The target is the CheW-like domain-containing protein from *Acinetobacter wuhouensis*.

Target sequence: MLVKDNFLGIIDQNDLCIQFMVNHDHSILVDIPIPELDGSYTKNTTLIGALQIVYELDAMIQIEDIDNLQFEKW

Starting antibody Fv, with HC and LC each numbered sequentially from its first residue: VH: QVQLKESGPGLVAPSQSLSITCTVSGFSLTDYTVNWIRQPPGKGLEWLGMIYGSGRTVYNSALKSRLSITKDNSKSQVFLKMNSLQTDDTARYYCARTNYPTPDEPYTTYWGQGTLVTVSA VL: DIQMTQTTSSLSASLGDRVTISCRASHDIAFLLNWYQQKPDGTLKLLIYYISELKSGVPSRFSGSGSGTDYSLTISNLEQEDVATYFCQQFRGTPYTFGGGTKLEIK

In silico complex, binder last:
Amino acid sequence: MLVKDNFLGIIDQNDLCIQFMVNHDHSILVDIPIPELDGSYTKNTTLIGALQIVYELDAMIQIEDIDNLQFEKW
Amino acid sequence: QVQLKESGPGLVAPSQSLSITCTVSGFSLTDYTVNWIRQPPGKGLEWLGMIYGSGRTVYNSALKSRLSITKDNSKSQVFLKMNSLQTDDTARYYCARTNYPTPDEPYTTYWGQGTLVTVSA
Amino acid sequence: DIQMTQTTSSLSASLGDRVTISCRASHDIAFLLNWYQQKPDGTLKLLIYYISELKSGVPSRFSGSGSGTDYSLTISNLEQEDVATYFCQQFRGTPYTFGGGTKLEIK
């Protein structure tokens, strides 16, 4: 599992990516792009919530293990 | 007001199956994970498994062959089924909600009061 | 599986005392550690999450500390209402295991 240039980015062995982006209000956007669906699964969390997601994930990202994701078409 | 309440059979014979219902209120089962935990009399807590908002389940591997967790989102009910009961399955059974924090909701857990199940001939 | 060990199963102390309850993990659990209070009637409540964060409404005389594999819960200025059994739990990896519990009594 690769972490990008900070602890908020994970790419699994199938090139599925989970990204953590800081919003202007300092909350964290979780973003899992699904190019074949032209959209992303997203939610807002806190920094500590993002860290909890990172530490609980296996080497493979499972969208079903992250409660309350919303799918947003591009 | 988040609440969880377990309802079970009380007394069950060995080799039979256990069915316990966790009825929840104050939140949607599509948004939160519900865990099952048990405590034999005078002993510690044992995590049994959980069901995510998505419906995906994870079980304690020591018990996986005998456990099934399901839910009905529209009825706000989560179900625990355990097969092939033995007397050492006698315990208080709890359901508990966990979450990932959001900007509006910190991490927390909410527990039901638990229900006693006695496995005895 | 990650094993959680509370070596002290029972602890007796006086009102006003400071007590410390220990919990050890068999593997690194990062920050993913909870402490629960179980009252004699079986009621369970979260006291502390993420090692040291007090749940809202929990008295400030409770505190948590630790890192890696070694953790502790401290109760300062012990009160009668603190008679309970205290459990640590890791949620780093399933099964989300608990320590064996430490029963606190007032002498």

No binding has been measured for anything described here: the structures and the effects on affinity are all computed predictions.

## Round 1: HC T33H/Y52K/P101T

Three HC replacements are made together: T33H in CDR-H1, Y52K in CDR-H2 and P101T in CDR-H3. The set is predicted to be very harmful, so the starting design remains the baseline. In that design, T33 hydrogen-bonds to the target's D67 through both backbone and side chain, Y52 packs against the target's D65, and P101 packs on G49 while its backbone hydrogen-bonds to T45. The model finds no reliable placement for the variant, so its new contacts cannot be read. Nor can the loss be assigned to any one of the three.

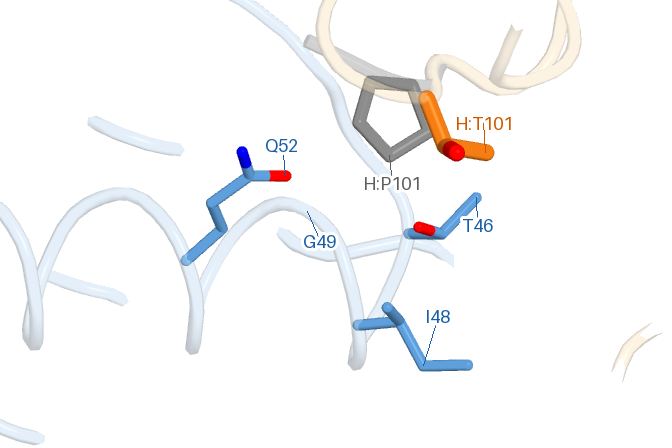
HC P101T with the target's T46, I48, G49 and Q52; the old side chain is gray, the new one orange and the target's residues blue. Dashes in these pictures mark polar contacts in a single prediction; a bond that most other predictions lack is treated as absent in the text.

## Round 2: HC D31N/T102S

This pair joins D31N in CDR-H1 to T102S in CDR-H3. Predicted affinity is higher, and both replacements enter the baseline. D31 packs against the target's N68; N31 keeps that packing and adds a hydrogen bond from its backbone to N68. At 102, threonine and serine alike only graze the target's N44, T45 and T46. One plausible reason for the gain is that D31N removes a negative charge close to an acidic part of the target, which includes D65 and D67. The two replacements were not tested apart, however.

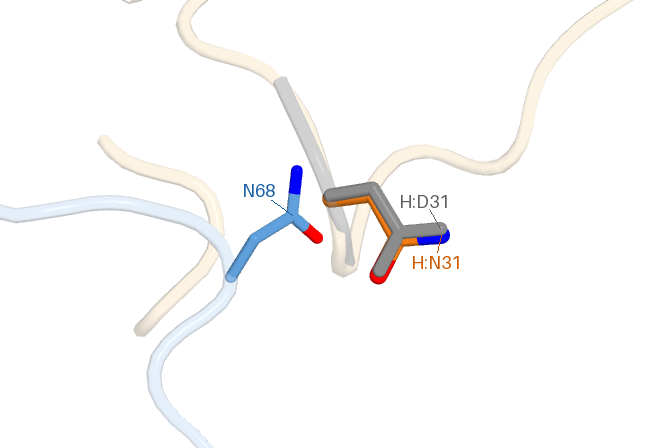
HC D31N with the target's N68.

## Round 3: LC Y50L

A single replacement in CDR-L2, Y50L, is expected to reduce affinity severely, and the baseline stands. Y50 does two jobs: it packs on I48 of the target's helix and hydrogen-bonds to Q52. The variant has no dependable modelled pose, so what L50 would touch is unknown. Leucine is greasy enough to pack, but its side chain cannot hydrogen-bond, and that probably contributes to the loss.

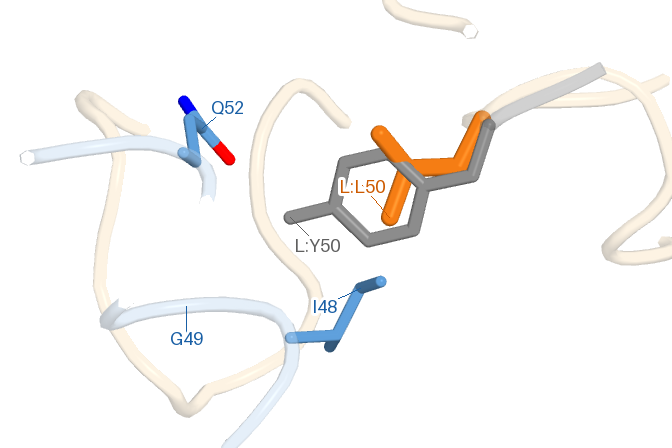
LC Y50L, laid onto the earlier design's pose, with the target's I48, G49 and Q52.

## Round 4: LC A30V

In CDR-L1, A30V is predicted to be harmful, and A30 is retained. Alanine packs on the target's Y55, and so does valine, so the contact at this position does not account for the result. Elsewhere, the hydrogen bond from the backbone of HC N31 to the target's N68 disappears. Valine's extra bulk may fit less comfortably beside Y55, but that is only an inference.

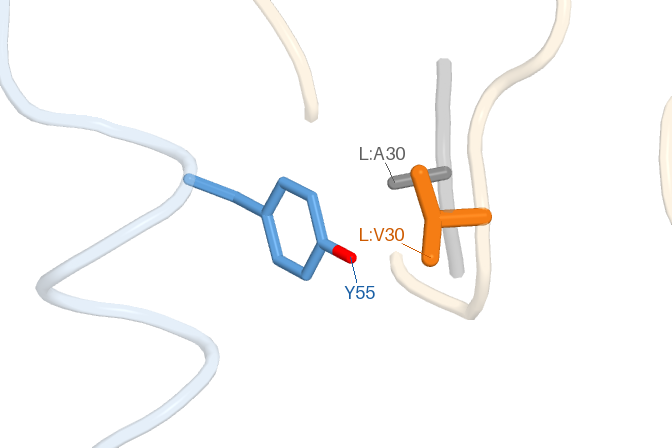
LC A30V with the target's Y55.

## Round 5: LC F31S

The neighboring CDR-L1 residue changes from a large aromatic to a small polar one, F31S. Predicted affinity is far lower, and the baseline does not move. F31 packs on four residues of the target's helical surface: I48, L51, Q52 and Y55. With S31 the model no longer settles on a credible complex. Serine is probably too small and too polar to replace the hydrophobic contact that phenylalanine supplies.

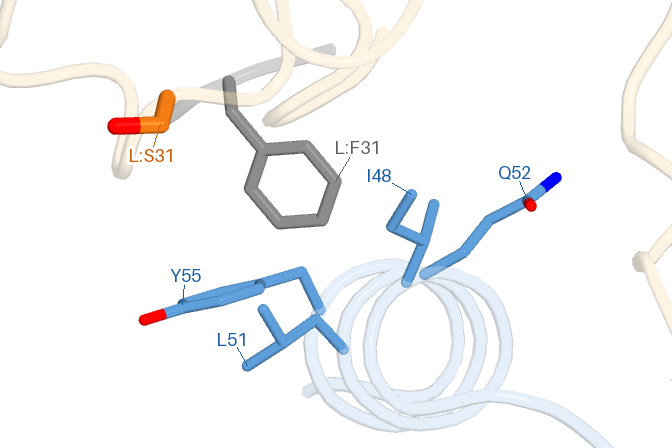
LC F31S with the target's I48, L51, Q52 and Y55.

## Round 6: HC Y52R

Position 52 in CDR-H2 is revisited, this time alone, with Y52R. The replacement is expected to enhance affinity and joins the baseline. Y52 merely packs against the target's D65. R52 keeps that packing, forms a salt bridge with D65, and hydrogen-bonds through its side chain to the D65 backbone. Opposite charges offer a likely explanation. The failure of Y52K in round 1 does not contradict it, since two other replacements came with that lysine.

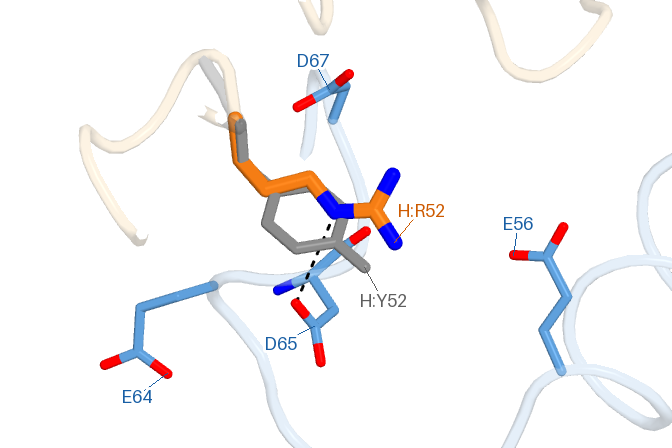
HC Y52R with the target's E56, E64, D65 and D67.

## Round 7: HC G53Y with LC F91G/R92K

One replacement in CDR-H2, G53Y, is combined with two in CDR-L3, F91G and R92K. Together they are predicted to be very harmful, and none is kept. In the baseline, the backbone of HC G53 hydrogen-bonds to the target's D67, LC F91 packs on Q52, and LC R92 packs on Y55 while its side chain hydrogen-bonds to the Y55 backbone. No trustworthy pose emerges for the variant. F91G removes an entire aromatic side chain, which may well matter, but the trial cannot separate its effect from the other two.

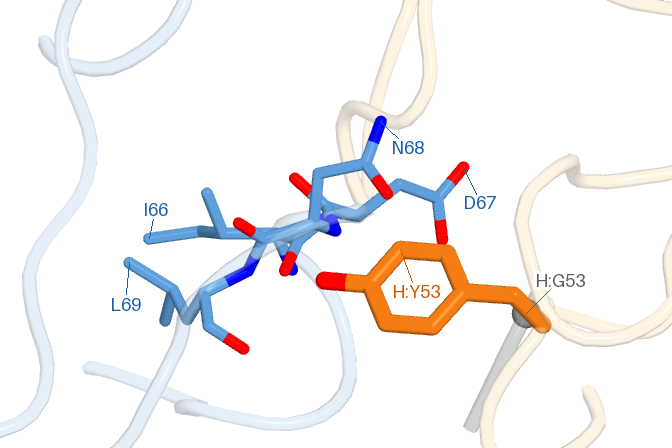
HC G53Y, laid onto the earlier design's pose, with the target's I66, D67, N68 and L69.

## Round 8: HC S54A with LC A30P/F31P

HC S54A in CDR-H2 is tried alongside two prolines in CDR-L1, A30P and F31P. Predicted affinity is lower, and the baseline is unchanged. S54 packs on the target's E64 and hydrogen-bonds to its backbone; A54 keeps only the packing. P30 scarcely meets Y55, and P31 retains L51 but gives up I48, Q52 and Y55. HC R52 gains a salt bridge with E56, which evidently does not compensate in the prediction. The lost contacts are consistent with the decline, though its shares cannot be divided among the three.

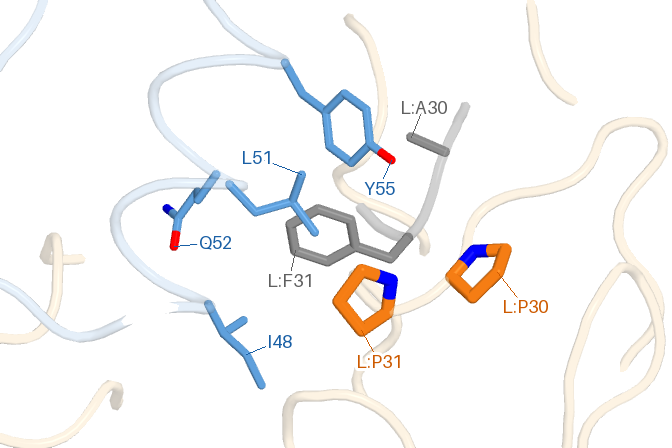
LC F31P and A30P with the target's I48, L51, Q52 and Y55.

## Round 9: HC Y100H

At the center of CDR-H3, Y100H exchanges one aromatic ring for a smaller, more polar one. It is predicted to be helpful and becomes part of the baseline. Y100 packs on the target's Q52, I53, E56 and I66, and hydrogen-bonds to E56 and to the backbone of D65. H100 keeps the E56 hydrogen bond and the I66 packing, but its other side-chain hydrogen bond now goes to the backbone of D67. The N31 backbone bond to N68 is also lost. On balance the contacts shrink, so they do not explain the improvement.

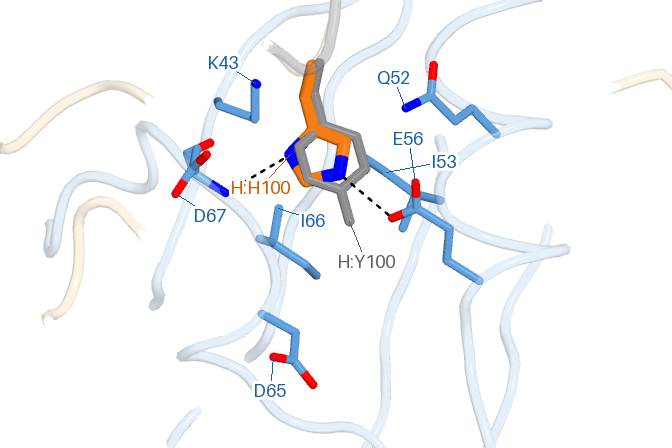
HC Y100H with the target's K43, Q52, I53, E56, D65, I66 and D67.

## Round 10: HC R52N/H100K with LC Y50L

Two positions already altered in the baseline change again, as HC R52N and H100K, together with LC Y50L. The combination is expected to reduce affinity drastically, so R52, H100 and Y50 all stay. R52N gives up the positive charge that pairs with the target's D65, and H100K replaces the ring that bonds to E56 and packs on I66. The complex cannot be modelled with confidence. Y50L has already shown a severe predicted loss by itself in round 3, so this result says little about N52 or K100.

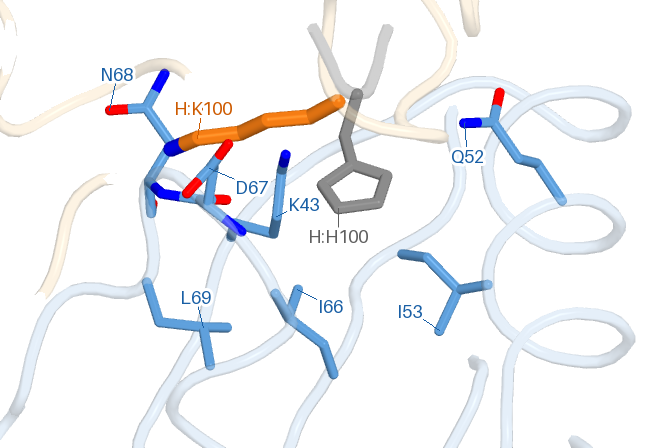
HC H100K, laid onto the earlier design's pose, with the target's K43, Q52, I53, I66, D67, N68 and L69.

## Round 11: HC G53K with LC F31V/Y50F

This set comprises HC G53K, LC F31V and LC Y50F. Predicted affinity is much lower, and the baseline holds. G53 offers the target's D67 a backbone hydrogen bond, F31 covers I48, L51, Q52 and Y55, and Y50 packs on I48 and bonds to Q52. The variant yields no pose worth interpreting. Y50F preserves the ring but lacks the hydroxyl, and F31V is a smaller hydrophobic residue; either could plausibly weaken the interface, but the trial does not show which does.

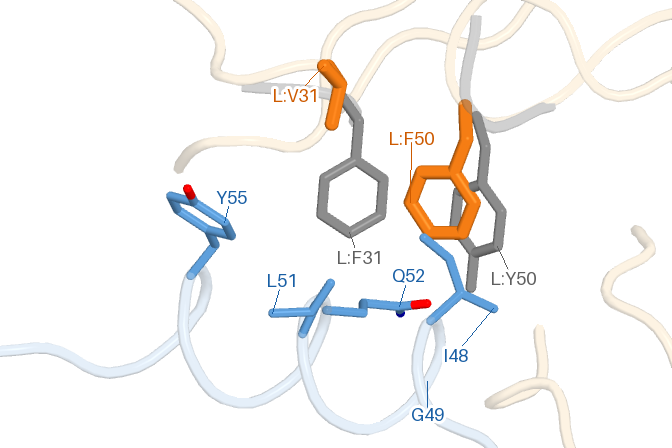
LC F31V and Y50F, laid onto the earlier design's pose, with the target's I48, G49, L51, Q52 and Y55.

## Round 12: HC T33L

T33L is now examined on its own in CDR-H1. It is predicted to be harmful, and threonine stays. T33's two hydrogen bonds to the target's D67 vanish, leaving L33 in only slight contact with it. The surroundings rearrange: N31 regains its backbone bond to N68 but loses its packing there, R52 forms a salt bridge with D67, and H100 exchanges its bond to E56 for one to K43. The backbone bond from G53 to D67 also goes. A nonpolar side chain probably suits poorly a spot facing an acidic residue.

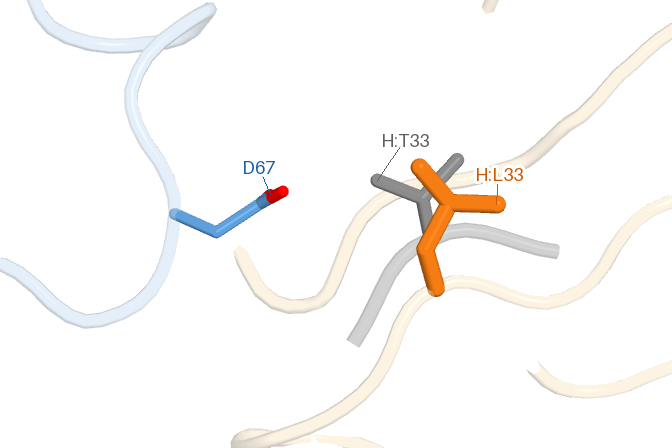
HC T33L with the target's D67.

## Round 13: HC Y107L/T108G with LC Y96H

Two replacements late in CDR-H3, Y107L and T108G, accompany Y96H in CDR-L3. Affinity is predicted to be higher, and all three are carried forward. None of these positions does much at the interface: residue 107 only brushes the target's Q52 before and after, while 108 and LC 96 make no lasting contact in either version. The one recorded gain is elsewhere, where LC Y50 now packs on Q52 as well as bonding to it. That is too little to explain the improvement, or to say which replacement brings it.

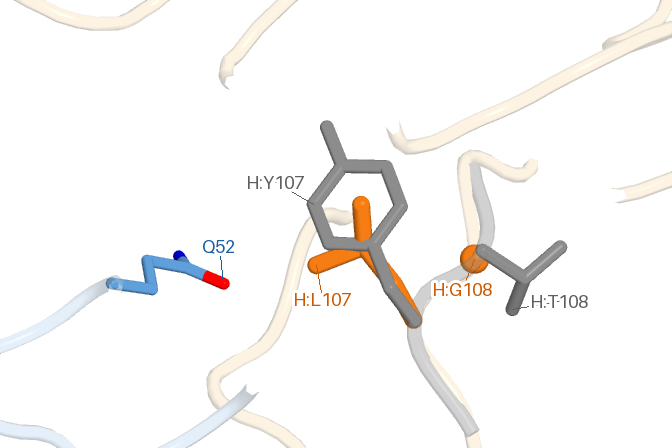
HC Y107L and T108G with the target's Q52.

## Round 14: LC F91L

F91L tests one CDR-L3 aromatic by itself. The replacement is expected to reduce affinity, so F91 remains. Phenylalanine packs on the target's Q52, whereas leucine makes no steady contact with the target at all. Leucine is hydrophobic too, but it lacks the broad, flat ring, which is probably what this position uses.

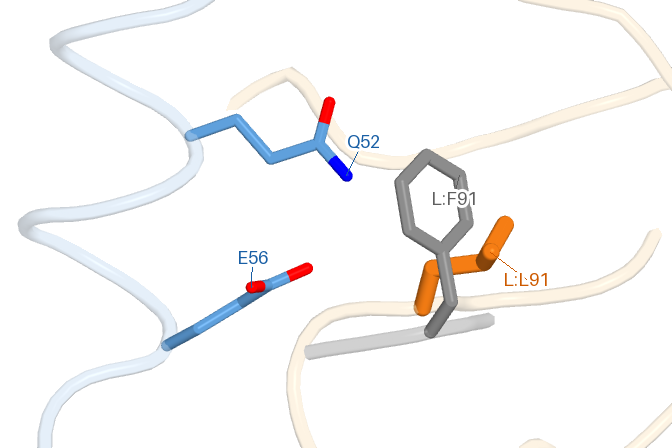
LC F91L with the target's Q52 and E56.

## Round 15: HC N99G with LC F31L

HC N99G in CDR-H3 is paired with LC F31L in CDR-L1. Together they are predicted to be strongly harmful, and the baseline is unchanged. Position 99 touches the target only lightly in either form. L31 holds on to L51 and Y55 but loses I48 and Q52. HC R52 also loses its salt bridge with D65, and LC R92 its packing on Y55, while H100 gains a backbone bond to K43 and packing on Q52 and I53. Leucine's smaller reach may explain part of the decline, but N99G cannot be excluded.

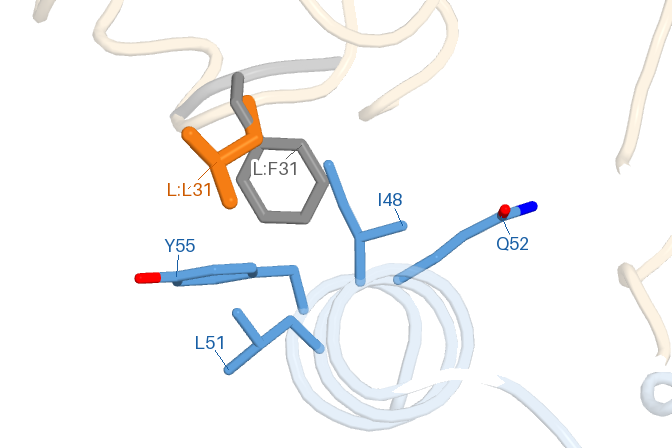
LC F31L with the target's I48, L51, Q52 and Y55.

## The final design

The best design is the baseline set in round 13. It carries HC D31N, Y52R, Y100H, T102S, Y107L and T108G, and LC Y96H. Its predicted affinity is far higher than that of the starting Fv.

Final design: VH: QVQLKESGPGLVAPSQSLSITCTVSGFSLTNYTVNWIRQPPGKGLEWLGMIRGSGRTVYNSALKSRLSITKDNSKSQVFLKMNSLQTDDTARYYCARTNHPSPDEPLGTYWGQGTLVTVSA VL: DIQMTQTTSSLSASLGDRVTISCRASHDIAFLLNWYQQKPDGTLKLLIYYISELKSGVPSRFSGSGSGTDYSLTISNLEQEDVATYFCQQFRGTPHTFGGGTKLEIK

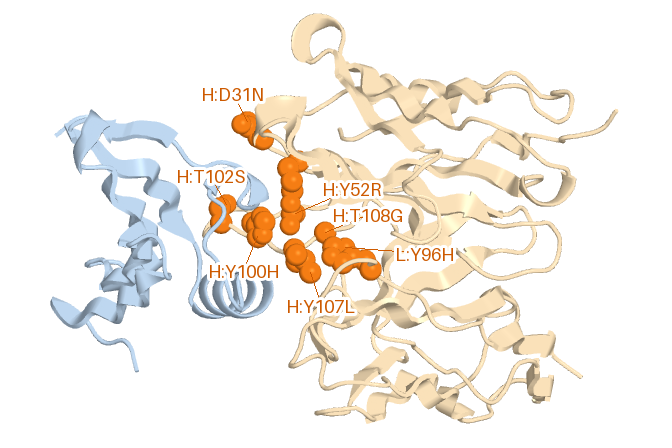
The whole final complex, with the target pale blue, the binder pale orange, and the side chains that differ from the start shown as orange spheres.

## What this target wants from a binder

The predictions favor a binder that meets two different surfaces. HC faces an acidic stretch, E64 to D67, with N68 beside it. Here position 52 wants a positive charge: arginine is favored when tested alone, while lysine and asparagine appear only in mixed sets. Position 33 wants a small polar residue that can hydrogen-bond to D67, and leucine is predicted to cost affinity. Asparagine looks preferable to aspartate at 31, though it arrived with T102S. Histidine is favored over tyrosine at 100 for reasons the contacts leave open. G53 is best left alone, since both larger residues fail, though only in combinations.

LC covers the helical surface around I48, L51, Q52 and Y55. Position 31 wants a phenylalanine: serine alone is severely harmful in the predictions, and every set containing valine, leucine or proline also loses. Position 50 wants a tyrosine, which can both pack and hydrogen-bond, and 91 wants an aromatic ring. Position 30 favors small alanine over valine.

What to avoid, then, is trimming the LC aromatics, placing a greasy side chain against D67, or giving up the positive charge opposite D65. Positions with little target contact can still matter, as round 13 suggests, but the contacts do not reveal why.